# Reading a nanobody interface on a tetratricopeptide repeat protein

The target, a tetratricopeptide repeat protein from an unclassified Mesorhizobium (possibly just one domain of it): MTIGDYDGAIADYDKAIGLSPGVAKMRVDRGIVWMAKGDAKRAPADFDMAIQIDRNSPGGYFGRGLVQARAGDHDGAIANFNHAIKLYPNYADAYTFRGRSWEAKGNHKRAEADRKRALSLGAN

The starting nanobody: QVQLVESGGGLVRTGGSLRLSCAASGSSLILFTVKWYRQAPGLQREWIATINLNGSTKYASSVEGRFTGSRENEETVYLYLNNLEPEDTAVYYCEVTLYRLRRSYWGQGTQVTVSS

Predicted starting complex, target first:
């Protein structure tokens, strides 16, 4: 059995954040690790703090969208992915996950459009 | 802590098919790029497939056209092995890499044996 070292990654980010608490990117990255661990409280807290630190953080909105999609709130997720795309129009991963939320809502046409957009951006 | 488990291996005849699974216990794989590797006895581990976050796939030339990677749900990534040949006999491993963070995890592998 292979064991994931999420706790080591969290500890590293805890230390980095303690040294530089005003860096939104570190909150986004820690939030991604909390998402991977399935922590429904700490992930959104980190993404919300990233947005609070930098309101132009596409990663913060993307992360909030991921949290909402996992909770089944696909309307909220799409709104946050739209915001991330507005801030960074070539954000391939935001299109990928927006497409998954459209698929979950049964909108196959929009899901396919987003999939194609993500592929065109990631193929470069 | 998360355990990555490959499954779906077994003994099949030449021309047969198997479906391998890569799953993370207690977690989803939607934030992970998934790569498949195999290691035949006495050889080095060989990359055979990549399944990206956006659903795109890449394959080693030795398996292209016969193997297909798929994300069918949030918890599991599959590798479909078709038209198997004795040279496909190996232990198959998945490696998952967390989005943005270059942190990778490996499973213990699942044995595939192809008889003539």
């Amino acid at each position: 059995m292979t064991i994931g070292d999420y706790d080591g990654a969290i500890a590293d980010y805890d230390k980095a954040i303690g040294l530089s608490p005003g860096v939104a990117k570190m909150r986004v990255d820690r939030g991604i690790v909390w998402m991977a661990k399935g922590d429904a409280k700490r992930a959104p807290a980190d993404f919300d703090m990233a947005i609070q630190i930098d309101r132009n953080s596409p990663g913060g909105y993307f992360g909030r969208g991921l949290v909402q999609a996992r909770a089944g709130d696909h309307d909220g997720a799409i709104a946050n992915f739209n915001h991330a795309i507005k801030l960074y129009p070539n954000y391939a991963d935001a299109y990928t996950f927006r497409g998954r939320s459209w698929e979950a809502k049964g909108n196959h046409k929009r899901a396919e459009a987003d999939r194609k957009r993500a592929l065109s951006l990631g193929a470069n | 802590q998360v355990q990555l488990v490959e499954s779906g291996g077994g003994l099949v005849r030449t021309g047969g098919s198997l479906r391998l699974s890569c799953a993370a216990s207690g977690s989803s794989l939607i934030l992970f790029t998934v790569k498949w590797y195999r290691q035949a006895p006495g050889l080095q581990r060989e990359w055979i497939a990549t399944i990206n976050l956006n659903g795109s796939t890449k394959y080693a030339s030795s398996v292209e056209g016969r193997f297909t990677g798929s994300r069918e749900n949030e918890e599991t990534v599959y590798l479909y092995l078709n038209n198997l040949e004795p040279e496909d006999t190996a232990v198959y491993y998945c490696e998952v890499t967390l989005y943005r963070l270059r942190r990778s995890y490996w499973g213990q592998g699942t044995q595939v044996t192809v008889s003539s």

The site is mostly helical. It includes the target's N-terminus, a hydrophobic stretch around Ile32, Met35, Ala36, Phe62 and Phe97, the charged Asp12, Asp29, Asp93 and Arg100, and the tail ending at Asn124.

All structures and binding outcomes here are computed, with no affinity measurements behind them. Numbering is sequential along each chain, not by an antibody scheme. Each mutant is made from, and compared with, the best design so far, called the template. Swaps are always in the binder.

## CDR1 and CDR3 along the helices

The first mutant is p.Ser27Lys + p.Tyr99Leu + p.Arg100Tyr. Binder Ser27 hydrogen-bonds to the backbone of target Ala36, while binder Arg100 has no steady partner. Binder Tyr99 lies against target Ile32, Phe62 and Asp93, hydrogen-bonding to Tyr91 and Asp93.

The combination is expected to help and becomes the template. The new Lys27 only grazes target Lys37, Leu99 meets target Ile32 and Phe97, and Tyr100 covers target Asp29 and Ile32 with a hydrogen bond to Asp29. Putting an idle position to work may contribute, but this mutant cannot separate the three swaps.

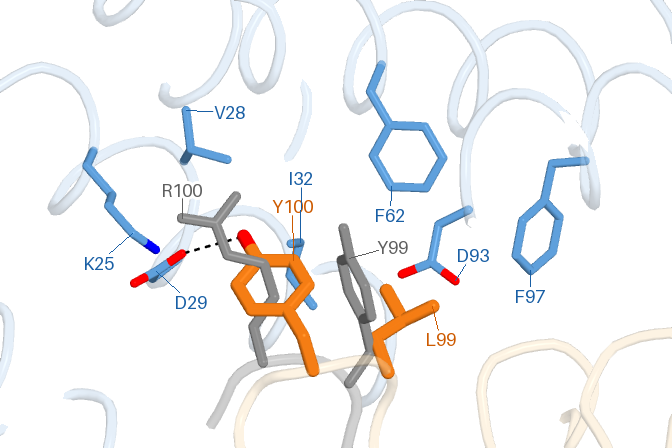
p.Tyr99Leu and p.Arg100Tyr near target Asp29, Ile32, Phe62, Asp93 and Phe97, with old side chains gray, new ones orange and target residues blue. The close-ups each come from a single predicted structure, whose polar contacts are dashed; a bond that most other predictions lack is treated as absent in the text.

Next, p.Leu31Tyr replaces a CDR1 leucine resting against target Met35, Leu66 and Phe97. It is predicted to be advantageous and is carried forward. The tyrosine keeps Met35 and Phe97, and binder Leu99 now reaches target Phe62. A broad ring with a polar tip may suit this patch better than leucine.

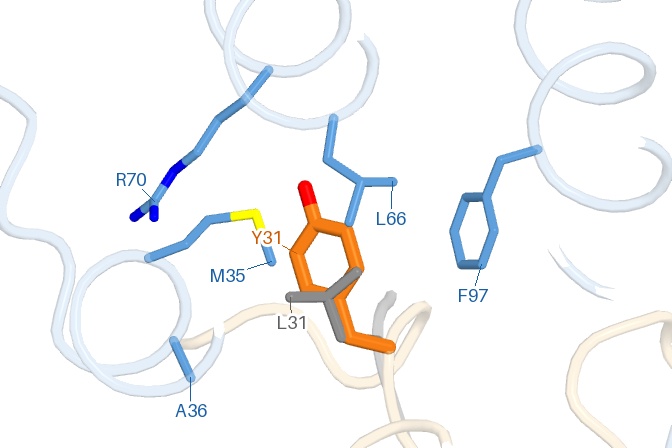
p.Leu31Tyr beside target Met35, Leu66 and Phe97.

With p.Tyr31Phe, the ring touching target Met35 and Phe97 loses its hydroxyl. This is expected to hurt, so tyrosine stays. Phenylalanine keeps both partners and adds target Leu66, but binder Ile30 trades its packing against target Phe97 and Arg100 for a backbone hydrogen bond to that arginine. The hydroxyl has no evident partner, so it may matter indirectly, through how the loop sits.

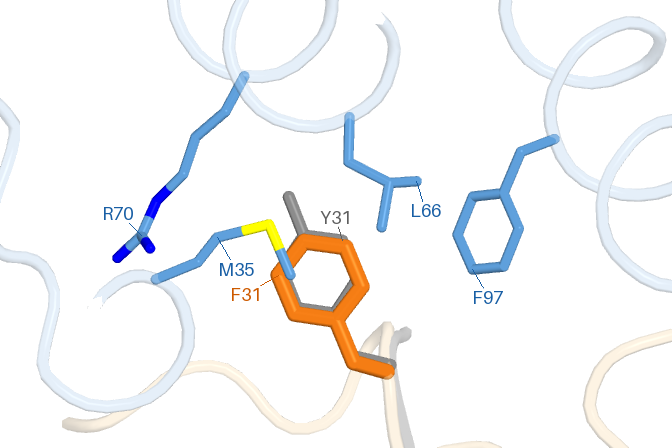
p.Tyr31Phe with target Met35, Leu66, Arg70 and Phe97.

In CDR3, p.Tyr100Phe alters the residue that covers target Asp29 and Ile32 and hydrogen-bonds to Asp29. The swap is predicted to be harmful. The ring leaves both for target Phe62, and binder Ile30 makes the same trade as before. The hydroxyl probably holds the ring in place by donating to the carboxylate.

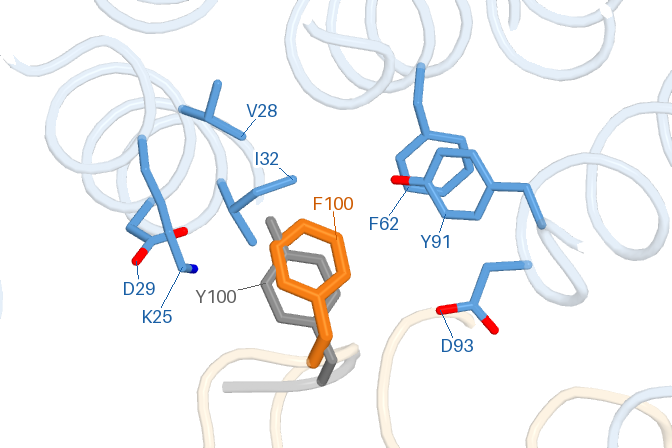
p.Tyr100Phe among target Asp29, Ile32 and Phe62.

## CDR2 near target Asp93

Binder Leu53 only brushes target Asp93, Thr96 and Arg100, and p.Leu53Gln makes it polar. The change is predicted to be damaging. Glutamine skims target Asp93, Thr96, Phe97 and Asn124 without a hydrogen bond, so it may give up hydrophobic surface for nothing in return.

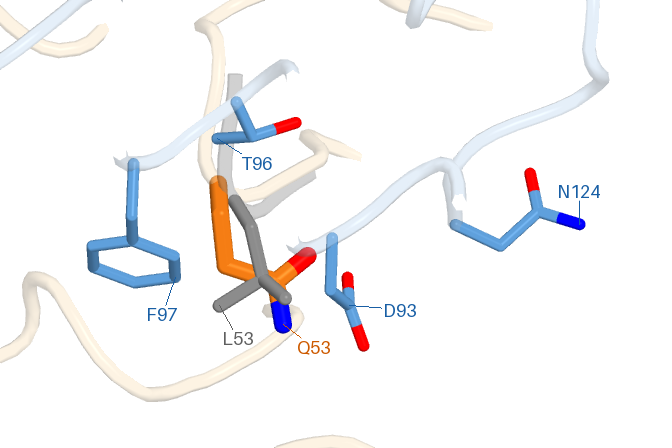
p.Leu53Gln near target Asp93, Thr96, Phe97 and Asn124.

## Around target Ile3 and Ile32

p.Leu29Tyr enlarges a CDR1 residue that makes only slight contact with target Ile3. It is expected to hurt badly, and no reliable binding arrangement emerges. So little contact cannot explain this; the leucine may support the shape of its own loop.

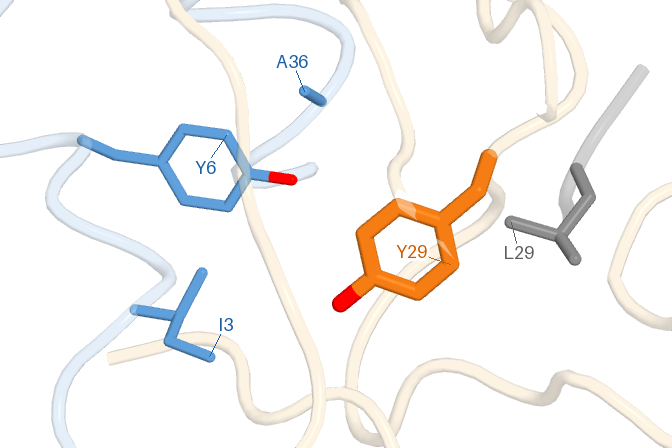
p.Leu29Tyr with target Ile3, Tyr6 and Ala36.

p.Tyr100Arg restores the starting residue in place of the tyrosine bound to target Asp29 and Ile32. The reversion is predicted to be harmful. Arginine forms a salt bridge with target Asp93, but the tyrosine's contacts go, binder Leu99 leaves target Phe62, and binder Ile30 again loses its packing. An ion pair here apparently cannot replace a ring that both packs and hydrogen-bonds.

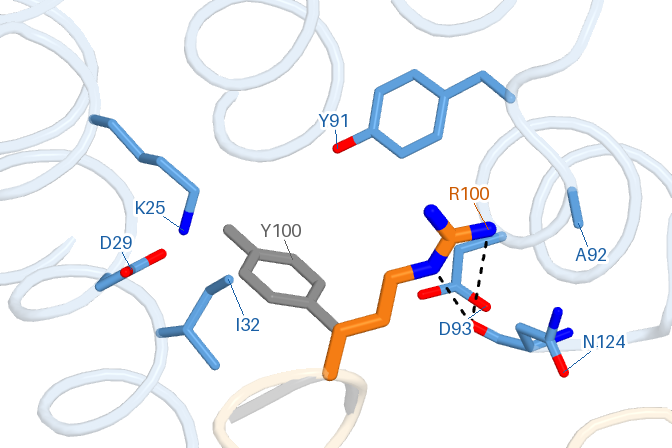
p.Tyr100Arg near target Asp29, Ile32 and Asp93.

Binder Phe32 lightly touches target Ile3, Tyr6 and Ala36, and p.Phe32Val shrinks it. This is expected to hurt. Valine just reaches target Tyr6, binder Val2 loses its backbone hydrogen bond to target Gly4, and binder Ile30's packing slips too. The ring may brace CDR1 and the nearby N-terminus.

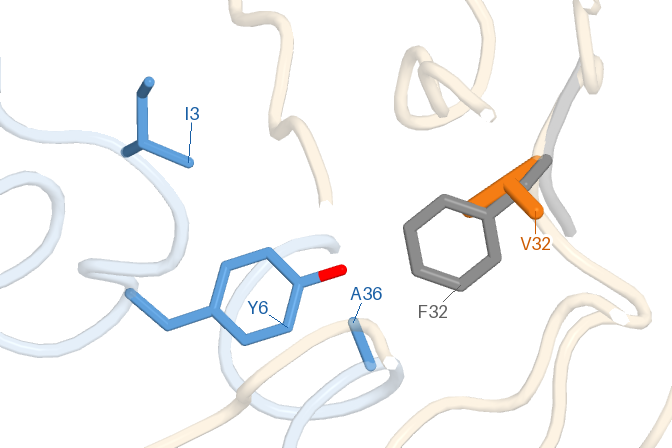
p.Phe32Val facing target Ile3, Tyr6 and Ala36.

p.Leu29Asp puts a charge where the binder's leucine grazes target Ile3. It is predicted to be severely damaging, leaving the binding mode uncertain. Since a large ring and a small acid both fare poorly, the loop probably needs a hydrophobic side chain of leucine's shape.

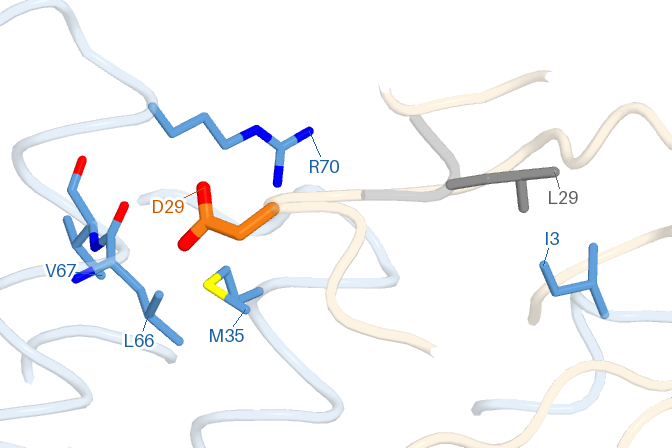
p.Leu29Asp overlaid on the template's pose, with target Ile3, Met35, Leu66 and Arg70.

## Across the three loops

Take p.Tyr31Asn + p.Thr33Ile + p.Asn54Asp. Binder Tyr31 contacts target Met35 and Phe97, Thr33 is just within reach of target Asn124, and Asn54 skirts target Thr96, Arg115, Ala118, Leu119 and Ala123. Together the swaps are expected to hurt greatly, and the complex cannot be modelled with confidence. Losing the ring at 31 is a plausible cause, but the other swaps could share the blame.

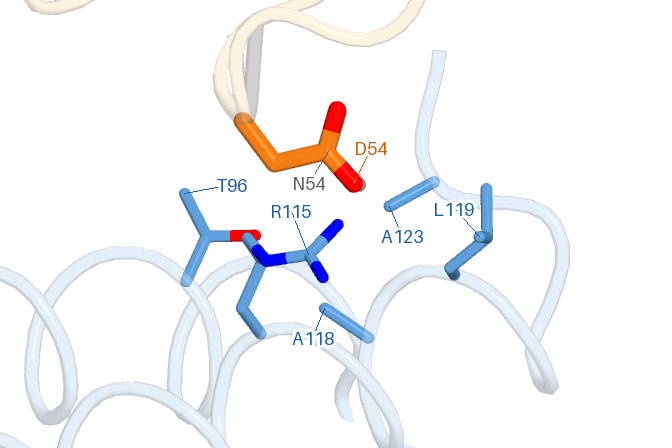
p.Asn54Asp placed on the template's pose, near target Thr96, Arg115, Ala118 and Leu119.

In p.Ile30Thr + p.Asn52Tyr + p.Leu98His, the outgoing Ile30 sits against target Phe97 and Arg100, Asn52 against target Ala123, and Leu98 against target Ile32, Val33 and Ala36. This set is predicted to be very harmful, with no dependable model of the complex. Two hydrophobic contacts turn more polar while position 52 grows, and any of these could be responsible.

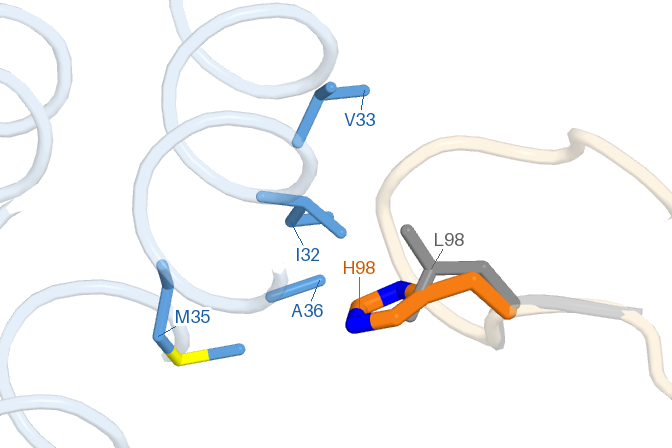
p.Leu98His superimposed on the template's pose, with target Ile32, Val33, Met35 and Ala36.

p.Phe32Ile tries another side chain where the binder's ring brushes target Ile3, Tyr6 and Ala36. The swap is predicted to be highly damaging, and the binder's placement becomes uncertain. As with valine, a beta-branched residue seems a poor substitute for the ring, though the contacts do not show why isoleucine is worse.

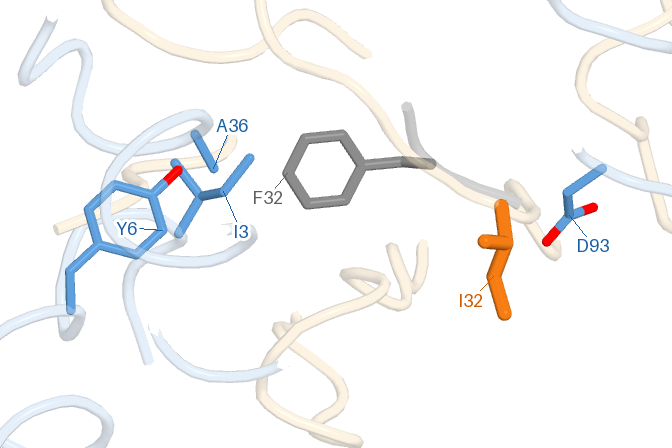
p.Phe32Ile laid over the template's pose, beside target Ile3, Tyr6 and Ala36.

## The target's two ends

p.Leu53Arg introduces a positive charge where binder Leu53 loosely meets target Asp93, Thr96 and Arg100. It is predicted to be helpful and joins the template. Arginine forms a salt bridge with target Asp93 and lies against Asn124. Binder Asn54 gains a hydrogen bond to the backbone of target Gly122, and binder Glu74 reaches target Arg100. Charge and reach likely supply what neither leucine nor glutamine offers.

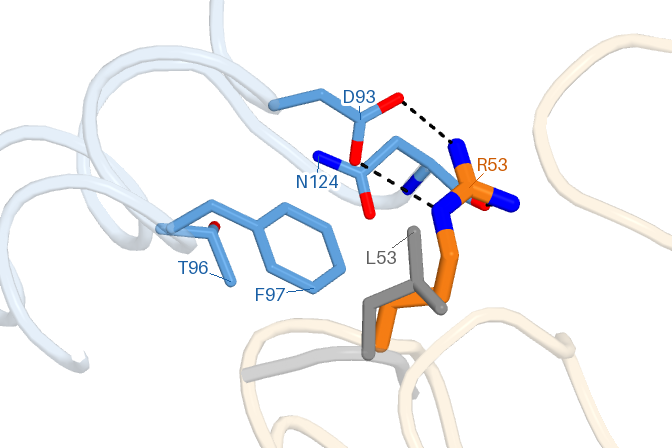
p.Leu53Arg with target Asp93, Thr96, Phe97 and Asn124.

At the other end, p.Tyr105Asp removes a binder ring resting on target Thr2 and Ile3. It is predicted to be tolerated, without a gain, so the template stands. Aspartate contacts target Gly4 and hydrogen-bonds to its backbone, while binder Glu74 loses its packing against target Arg100. The new bond may offset the lost contacts.

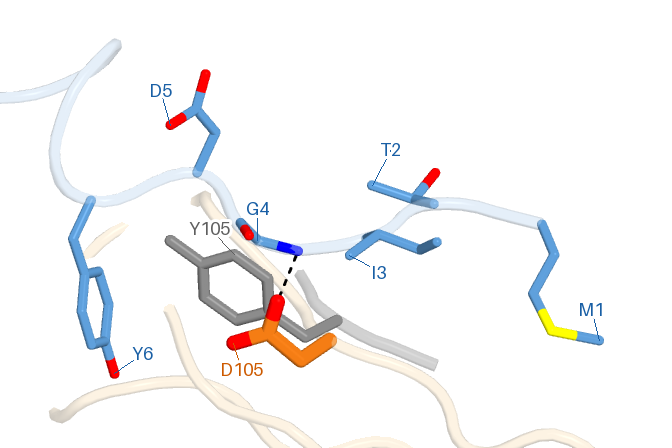
p.Tyr105Asp along target Met1 to Tyr6.

Then comes p.Tyr31Phe + p.Asn52Gly + p.Arg53Ile. Binder Tyr31 touches target Met35 and Phe97, Asn52 touches target Ala123 and Asn124, and Arg53 pairs with target Asp93 and contacts Asn124. The trio is expected to hurt substantially.

Phe31 adds target Leu66, and Gly52 scarcely reaches the tail. Ile53 meets target Phe97, and its backbone hydrogen-bonds to target Arg100 and Asn124. However, the Asp93 salt bridge disappears, as do binder Asn54's bond to target Gly122 and binder Glu74's salt bridge with target Arg100. These losses probably outweigh the gains, though Phe31 is also unfavorable alone.

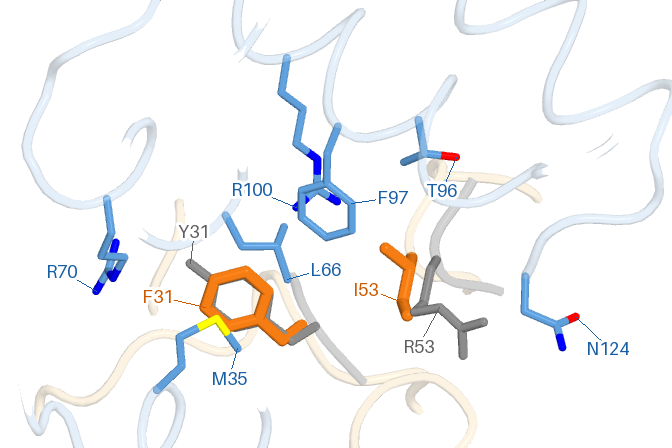
p.Tyr31Phe and p.Arg53Ile near target Met35, Leu66, Phe97, Arg100 and Asn124.

## CDR3 beside target Asp12

Binder Arg103 lies against target Ala9 and forms a salt bridge with Asp12. Shortening it with p.Arg103Ser is predicted to be harmless, though no improvement, and arginine stays. Serine makes no lasting contact, suggesting that the ion pair contributes little, perhaps because water competes for it.

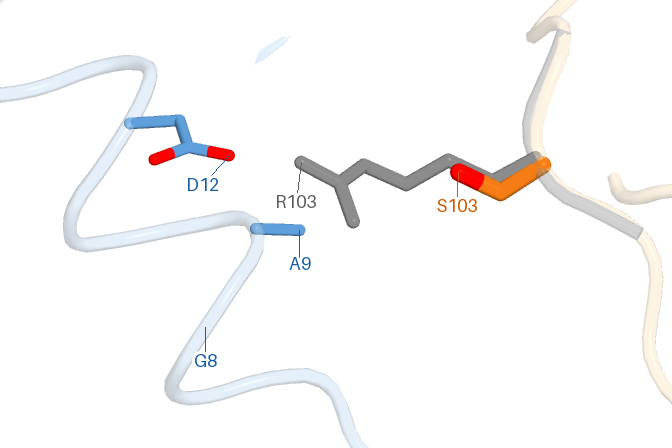
p.Arg103Ser opposite target Gly8, Ala9 and Asp12.

p.Arg103Trp replaces that same partner of target Ala9 and Asp12 with a large aromatic. It is expected to neither help nor hurt and is not kept. Tryptophan retains only the Ala9 contact, supporting the idea that this position is permissive.

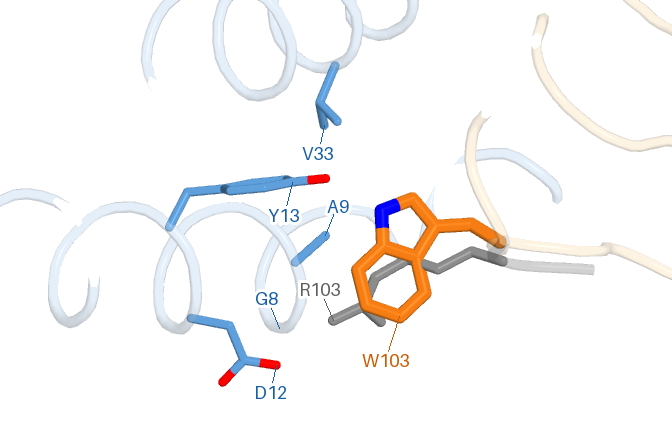
p.Arg103Trp near target Ala9, Asp12, Tyr13 and Val33.

## What this target wants

The best design carries p.Ser27Lys + p.Leu31Tyr + p.Leu53Arg + p.Tyr99Leu + p.Arg100Tyr. It is predicted to bind far better than the start, with a confidently modelled interface.

Its sequence: QVQLVESGGGLVRTGGSLRLSCAASGKSLIYFTVKWYRQAPGLQREWIATINRNGSTKYASSVEGRFTGSRENEETVYLYLNNLEPEDTAVYYCEVTLLYLRRSYWGQGTQVTVSS

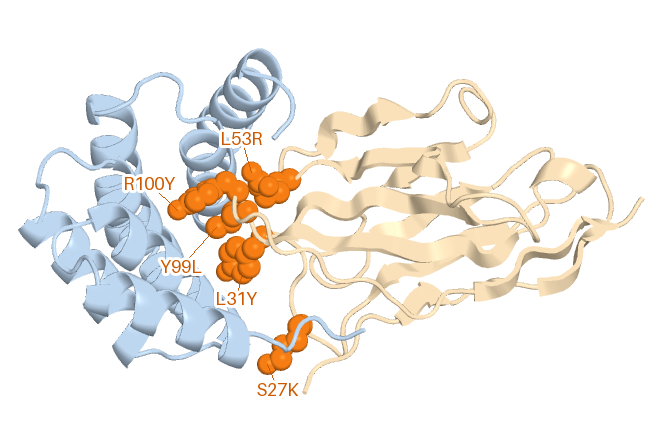
The final complex, with the target pale blue, the binder pale orange and side chains that differ from the start as orange spheres.

The predictions favor a hydrophobic center with specific polar partners around it. Binder Tyr31 suits target Met35 and Phe97, binder Tyr100 covers target Ile32 while bonding to Asp29, and binder Arg53 pairs with target Asp93. Binder Ile30, Leu98, Leu99 and Leu101 complete the modelled packing, although none is tested alone.

They also favor keeping binder Leu29 and Phe32 despite their sparse contacts, while binder positions 103 and 105 accept quite different side chains. The swaps to avoid, on these predictions, are phenylalanine for the tyrosine at 31 or 100, tyrosine or aspartate at 29, valine or isoleucine at 32, glutamine at 53, and arginine at 100, even though it makes a salt bridge.